Biochemist: A tryptophan set in a helix, right beside a glutamate, is the most distinctive residue of the site on our target, a DUF2188 domain-containing protein from Bacilli.

The target sequence is MPWDMKDYPASLKNFDPLLRKKTIEIANALLANGYEDDRAIPIAISQAKEWVNDASKEEKEAFDKEKNPKKSDKHDTSSSNPKLLDNAVEVFYEDDHWVVKTKEAKRASDTFDKKSDAVDRAHEIAENKDSEVIIYKKDGSRQK

The starting minibinder is MSEEERRELVEEVFRAFRILLPVLKFPATDKGMFRLYKMLKRTYPELIFRDFLYYAREVRAMQ

Backbone model:
Amino acid sequence: MPWDMKDYPASLKNFDPLLRKKTIEIANALLANGYEDDRAIPIAISQAKEWVNDASKEEKEAFDKEKNPKKSDKHDTSSSNPKLLDNAVEVFYEDDHWVVKTKEAKRASDTFDKKSDAVDRAHEIAENKDSEVIIYKKDGSRQK
Amino acid sequence: MSEEERRELVEEVFRAFRILLPVLKFPATDKGMFRLYKMLKRTYPELIFRDFLYYAREVRAMQ
Repeated sequence: MPWDMKDYPASLKNFDPLLRKKTIEIANALLANGYEDDRAIPIAISQAKEWVNDASKEEKEAFDKEKNPKKSDKHDTSSSNPKLLDNAVEVFYEDDHWVVKTKEAKRASDTFDKKSDAVDRAHEIAENKDSEVIIYKKDGSRQK
Repeated sequence: MSEEERRELVEEVFRAFRILLPVLKFPATDKGMFRLYKMLKRTYPELIFRDFLYYAREVRAMQ
């Protein structure tokens, strides 16, 4: 459930408004990407506190002027459904070859010279595991 | 911590990193990546810089 400056977890009650705002921004991004409240809120608190401690005066002033986070804000979710990511078969480019990786790979990933071969292998694994294939371009952006 | 648990930690940190990077607007420079490492270590205290550096190289290669 996303949050805003009027409706936020009680753990944020005593925060300075700037810290609260940053915490809500981070928590909402995590929630939109499939995190549950019991993980999103502690991560967001920790990361927001570090951000406030490290940010320049100019960065803080700029953030203070940004619109407050809203429950209706749109977030990019294309790379980050945690359930799908936990089960997903990933395809990415590393060290001049295409790699197929699962969460269970411990010693060696399957590697291929051709992207199409890696994608075919990933679909084969994903079908056997009833999971999804996630493909990354060489620049690291997610493909479709 | 077991090898499996450490691998799961590193994978979780990388997932969080991809979500947090655009929100926190860290530059893909050595200084920006070290700043992010320090912040992530507060949330994931068992994270070590060598593991983070491996993924930081991937992010820089995406540029």

Structural biologist: All structures and outcomes here come from computation, not experiment. Each mutant is compared with the template, the best design so far. The starting template has no reliably modelled position on the target.

Biochemist: Suppose the binder gets E to Q at position 11, E to D at position 12 and R to Y at position 15. What happens to binding?

Structural biologist: Predicted binding decreases. These swaps remove two charges from helix 1 and shorten an acid, but neither design docks convincingly, so contacts offer no explanation.

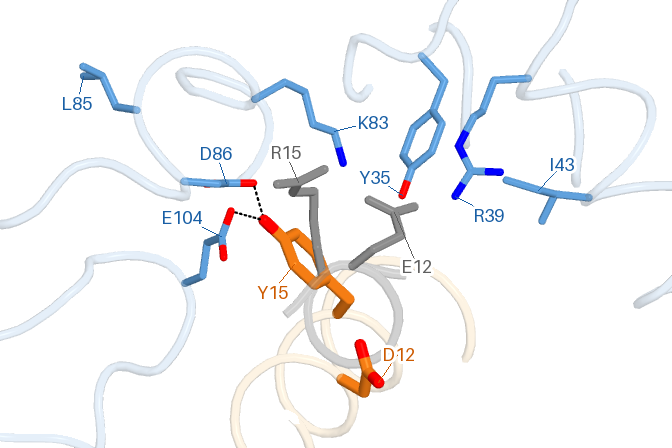
R to Y at position 15 and E to D at position 12 near target Y35, R39 and L85, with old side chains gray, new ones orange and target residues blue. These views use one predicted model apiece and draw its polar contacts as dashes; a bond that most other predictions lack is treated as absent in the text.

Biochemist: Is V to W at position 23, with R to Y at position 35, likely to strengthen binding?

Structural biologist: No, it is predicted to weaken it. Helices 1 and 2 each gain an aromatic side chain, and the placement stays uncertain.

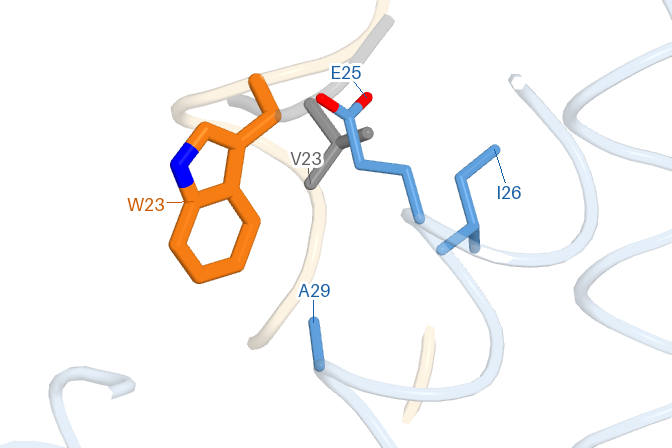
V to W at position 23, with target E25, I26 and A29.

Biochemist: Is binding lost with L to A at position 24?

Structural biologist: Modelled binding does decline. Alanine takes hydrophobic surface from helix 1, though I cannot identify a lost contact.

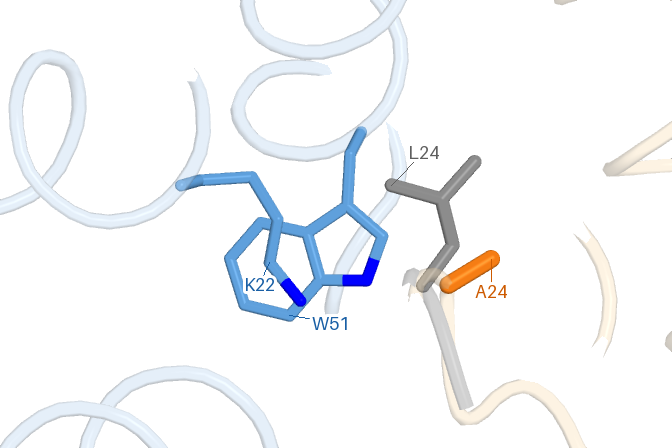
L to A at position 24, overlaid near target K22 and W51.

Biochemist: How would L to R at position 20 and L to K at position 40 change the interaction?

Structural biologist: They would be expected to weaken it. Charges replacing leucines in helices 1 and 2 might spoil a hydrophobic face, but there is no dependable pose to check.

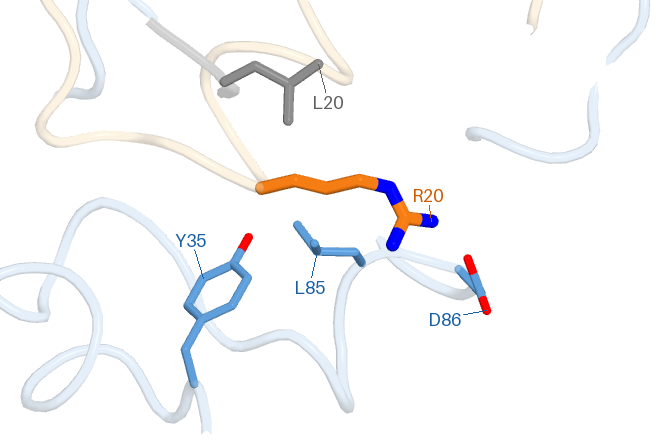
L to R at position 20, overlaid near target Y35, L85 and D86.

Biochemist: Judge E to D at position 12 with R to E at position 15: does binding drop?

Structural biologist: Yes, it drops in the prediction. Helix 1 becomes more acidic, and the binder still finds no clear placement.

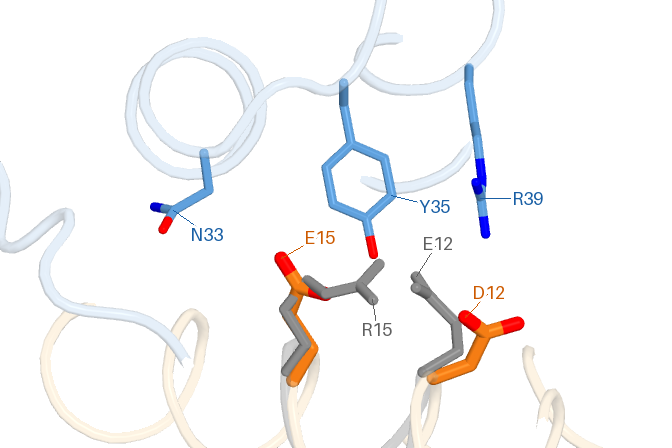
R to E at position 15 and E to D at position 12, overlaid near target N33, Y35 and R39.

Biochemist: Can a mutant with E to V at position 12, R to E at position 15 and T to N at position 43 out-bind the template?

Structural biologist: Yes, by a large predicted margin, and it becomes the template. A definite pose appears. Binder V12 rests against target L84, while binder E15 lies against target L84 and L85 and hydrogen-bonds to S79. In helix 2, binder N43 hydrogen-bonds to the target's D86 backbone, touches its N87 and K103, and pairs backbone to backbone with its E104. Valine plausibly suits a leucine neighbor better than glutamate does, but no swap can be credited alone.

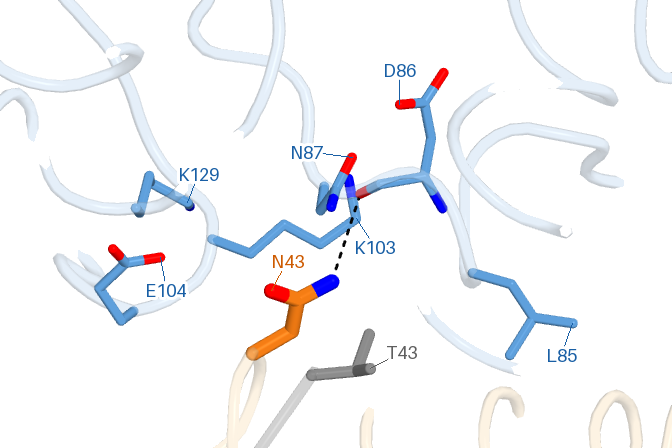
T to N at position 43, overlaid near target D86, N87, K103 and E104.

Biochemist: What happens with E to D at position 5 and E to V at position 11?

Structural biologist: Computed binding decreases sharply, and the binder sits differently. Position 5 has no lasting contact either way, and position 11 goes from grazing target L84 to grazing L85, which hardly explains the loss.

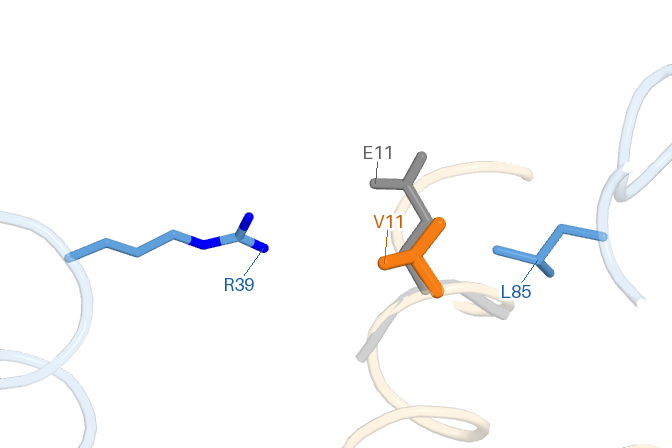
E to V at position 11, overlaid near target R39 and L85.

Biochemist: Is V to D at position 12 likely to strengthen binding?

Structural biologist: No, it is predicted to weaken it greatly. The valine's contact with target L84 goes, along with any reliable pose. In this arrangement, a charge probably fits poorly against that leucine.

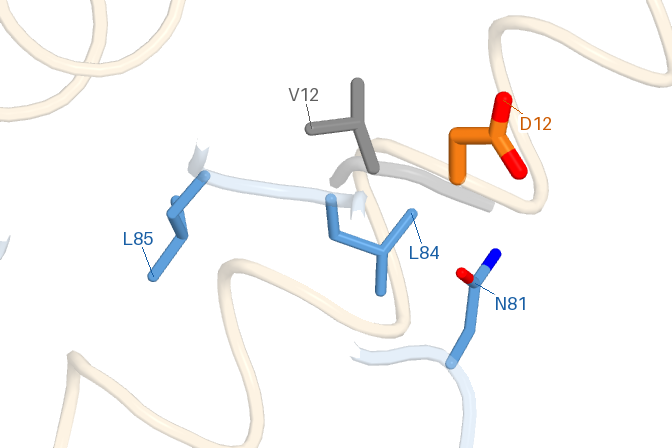
V to D at position 12, with target N81, L84 and L85.

Biochemist: Is binding lost with R to I at position 18?

Structural biologist: Yes, predicted binding declines steeply, and docking becomes uncertain. Binder R18, in helix 1, forms a salt bridge with target D76 and hydrogen bonds with target N33 and S78. Isoleucine's side chain can do neither, which likely accounts for the fall.

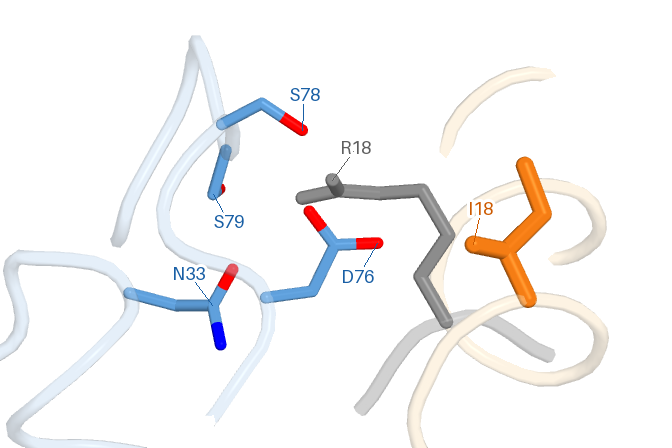
R to I at position 18, overlaid near target N33, D76 and S78.

Biochemist: How would K to R at position 25 change the interaction?

Structural biologist: It would strengthen it, by prediction, and the template takes this swap. The lysine, in the loop after helix 1, bridges to target E66. Arginine keeps that salt bridge, adds one to target E25 and lies against target F63. Its broad charged group seems to serve both acids, outweighing the nearby positive charge of target K22.

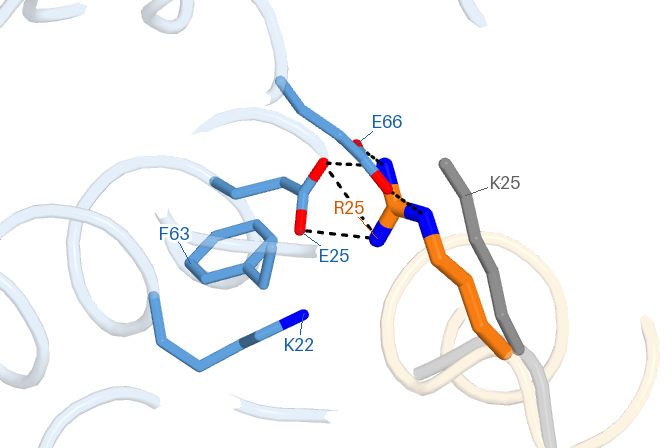
K to R at position 25, with target K22, E25, F63 and E66.

Biochemist: Judge V to R at position 12, R to K at position 25 and R to A at position 50: does binding drop?

Structural biologist: Yes, modelled binding drops heavily, leaving no trustworthy pose. The mutant gives up both the valine against target L84 and the arginine between the two acids. Binder R50, in helix 3, has no stable target partner, but the three effects cannot be separated.

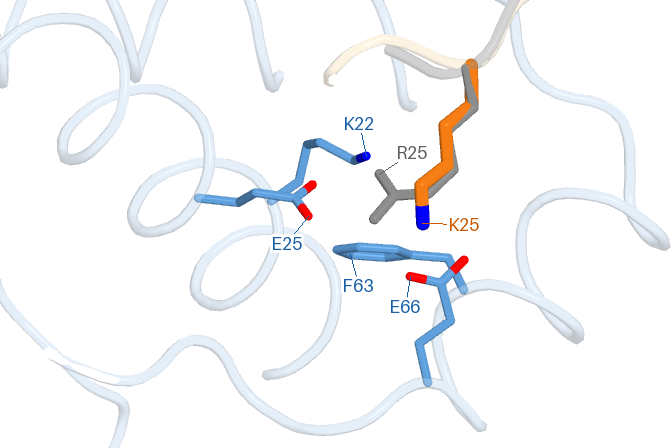
R to K at position 25, overlaid near target E25, F63 and E66.

Biochemist: Can V to D at position 12 with A to I at position 16 out-bind the template?

Structural biologist: Yes, it is predicted to, and both swaps carry forward. Binder I16 nestles against target I43, where alanine makes no lasting contact, while position 12 leaves target L84 and just brushes Y35. The binder shifts: its L20 gains target I26 and Q47, and its V23 gains target A29. Meanwhile, its E15 releases target S79 and L84, and its I19 releases target L85. Aspartate may be tolerable now because it no longer presses against leucine.

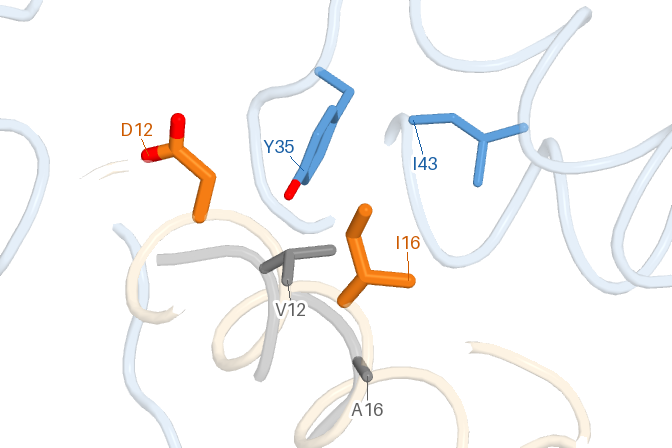
V to D at position 12 and A to I at position 16, overlaid near target Y35 and I43.

Biochemist: What happens to binding with R to D at position 18?

Structural biologist: It decreases greatly in the model. Binder R18 has no persistent contact in this template, and aspartate only skims target S80, so local contacts don't explain it. The charge reversal may act through the shifted pose: binder L20, V23 and L40 lose target I26, A29 and Q47 respectively, although V23 gains a backbone hydrogen bond to target K22.

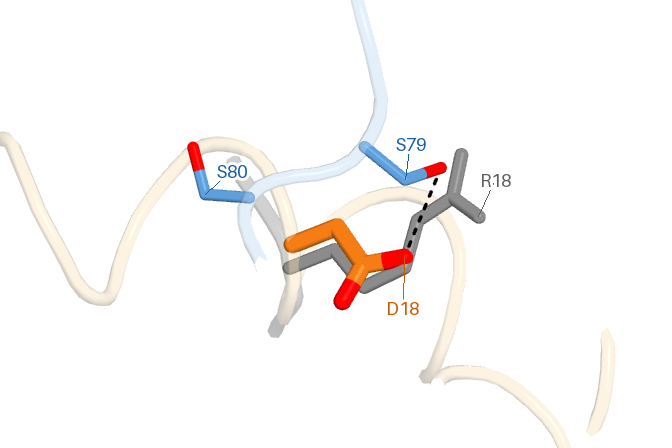
R to D at position 18, overlaid near target S79 and S80.

Biochemist: Are E to H at position 5, D to L at position 12 and R to Y at position 25 likely to strengthen binding?

Structural biologist: No, expected binding is far weaker, with no settled pose. Tyrosine cannot replace arginine's salt bridges to target E25 and E66. That is a plausible cause, as positions 5 and 12 have little or no contact, but it isn't isolated.

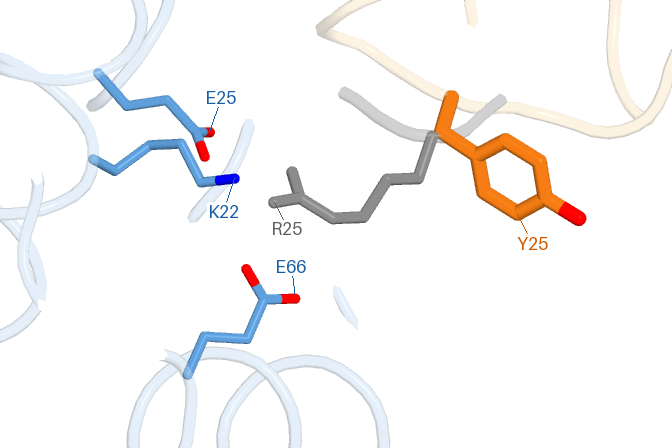
R to Y at position 25, overlaid near target K22, E25 and E66.

Biochemist: Is binding lost with R to K at position 25 and N to T at position 43?

Structural biologist: No, predicted binding is roughly preserved, and the template stays. Lysine keeps the bridge to target E66 but not E25. Threonine hydrogen-bonds to target S46 and Q47, which asparagine only grazes. As the pose shifts, binder M39 gains a backbone hydrogen bond to target Q47, and binder L24 leaves the tryptophan, target W51. Gains and losses may cancel.

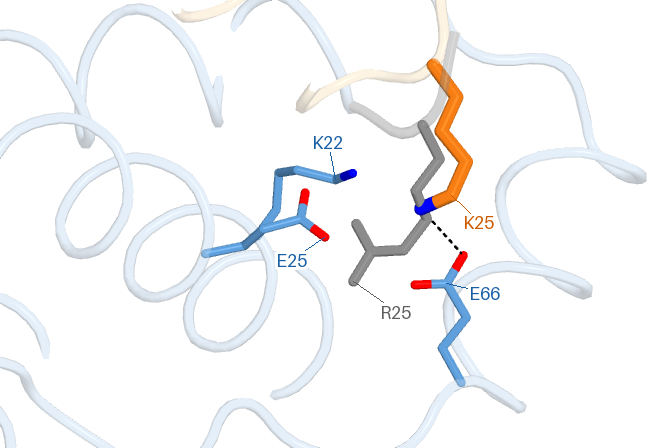
R to K at position 25, with target K22, E25 and E66.

Biochemist: How would F to L at position 14 and I to E at position 48 change the interaction?

Structural biologist: They are predicted to leave its strength about the same, so neither is kept. The pose moves, but neither the helix 1 position nor the loop position engages the target steadily, before or after.

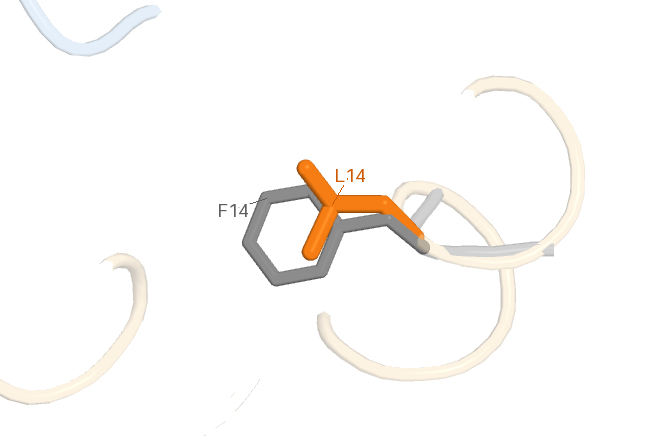
F to L at position 14 in overlay, with no target residue close enough to draw.

Biochemist: Which design comes out best overall?

Structural biologist: The one carrying D12, E15, I16, R25 and N43, with a confidently modelled interface and far better predicted binding than the start.

Its sequence is MSEEERRELVEDVFEIFRILLPVLRFPATDKGMFRLYKMLKRNYPELIFRDFLYYAREVRAMQ

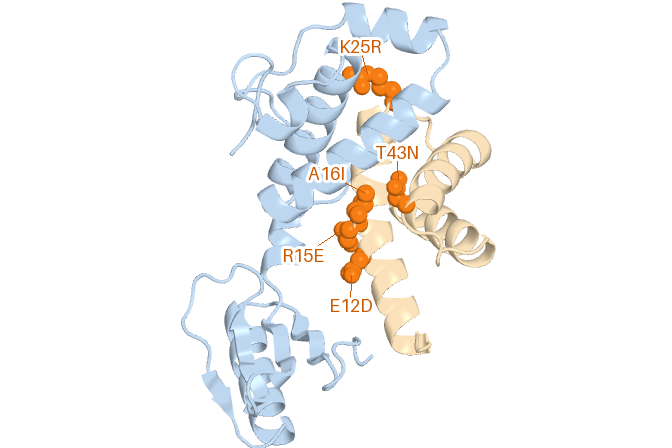
The whole final complex, with the target pale blue, the binder pale orange and side chains that differ from the start as orange spheres.

Biochemist: So what does this target want from a binder?

Structural biologist: The predictions favor a hydrophobic face on helix 1: binder I16 on target I43, I19 on target A29, L30, N33 and Y35, and L20, V23 and L24 around target I26. Binder L24, F26 and M39 cover target W51, and binder L40 meets target Q47. They also favor arginines facing the target's acids: binder R25 with E25 and E66, R35 with D54 and E59, and R42 with E50.

They disfavor shrinking binder L24 or replacing its R18 with isoleucine or aspartate, even though R18 ends without a steady partner. Charges at positions 20 and 40, and aromatics at 23, 25 and 35, look unfavorable too, though only from combined swaps. Position 12 appears to depend on the pose, so judge each side chain by the neighbors it currently has.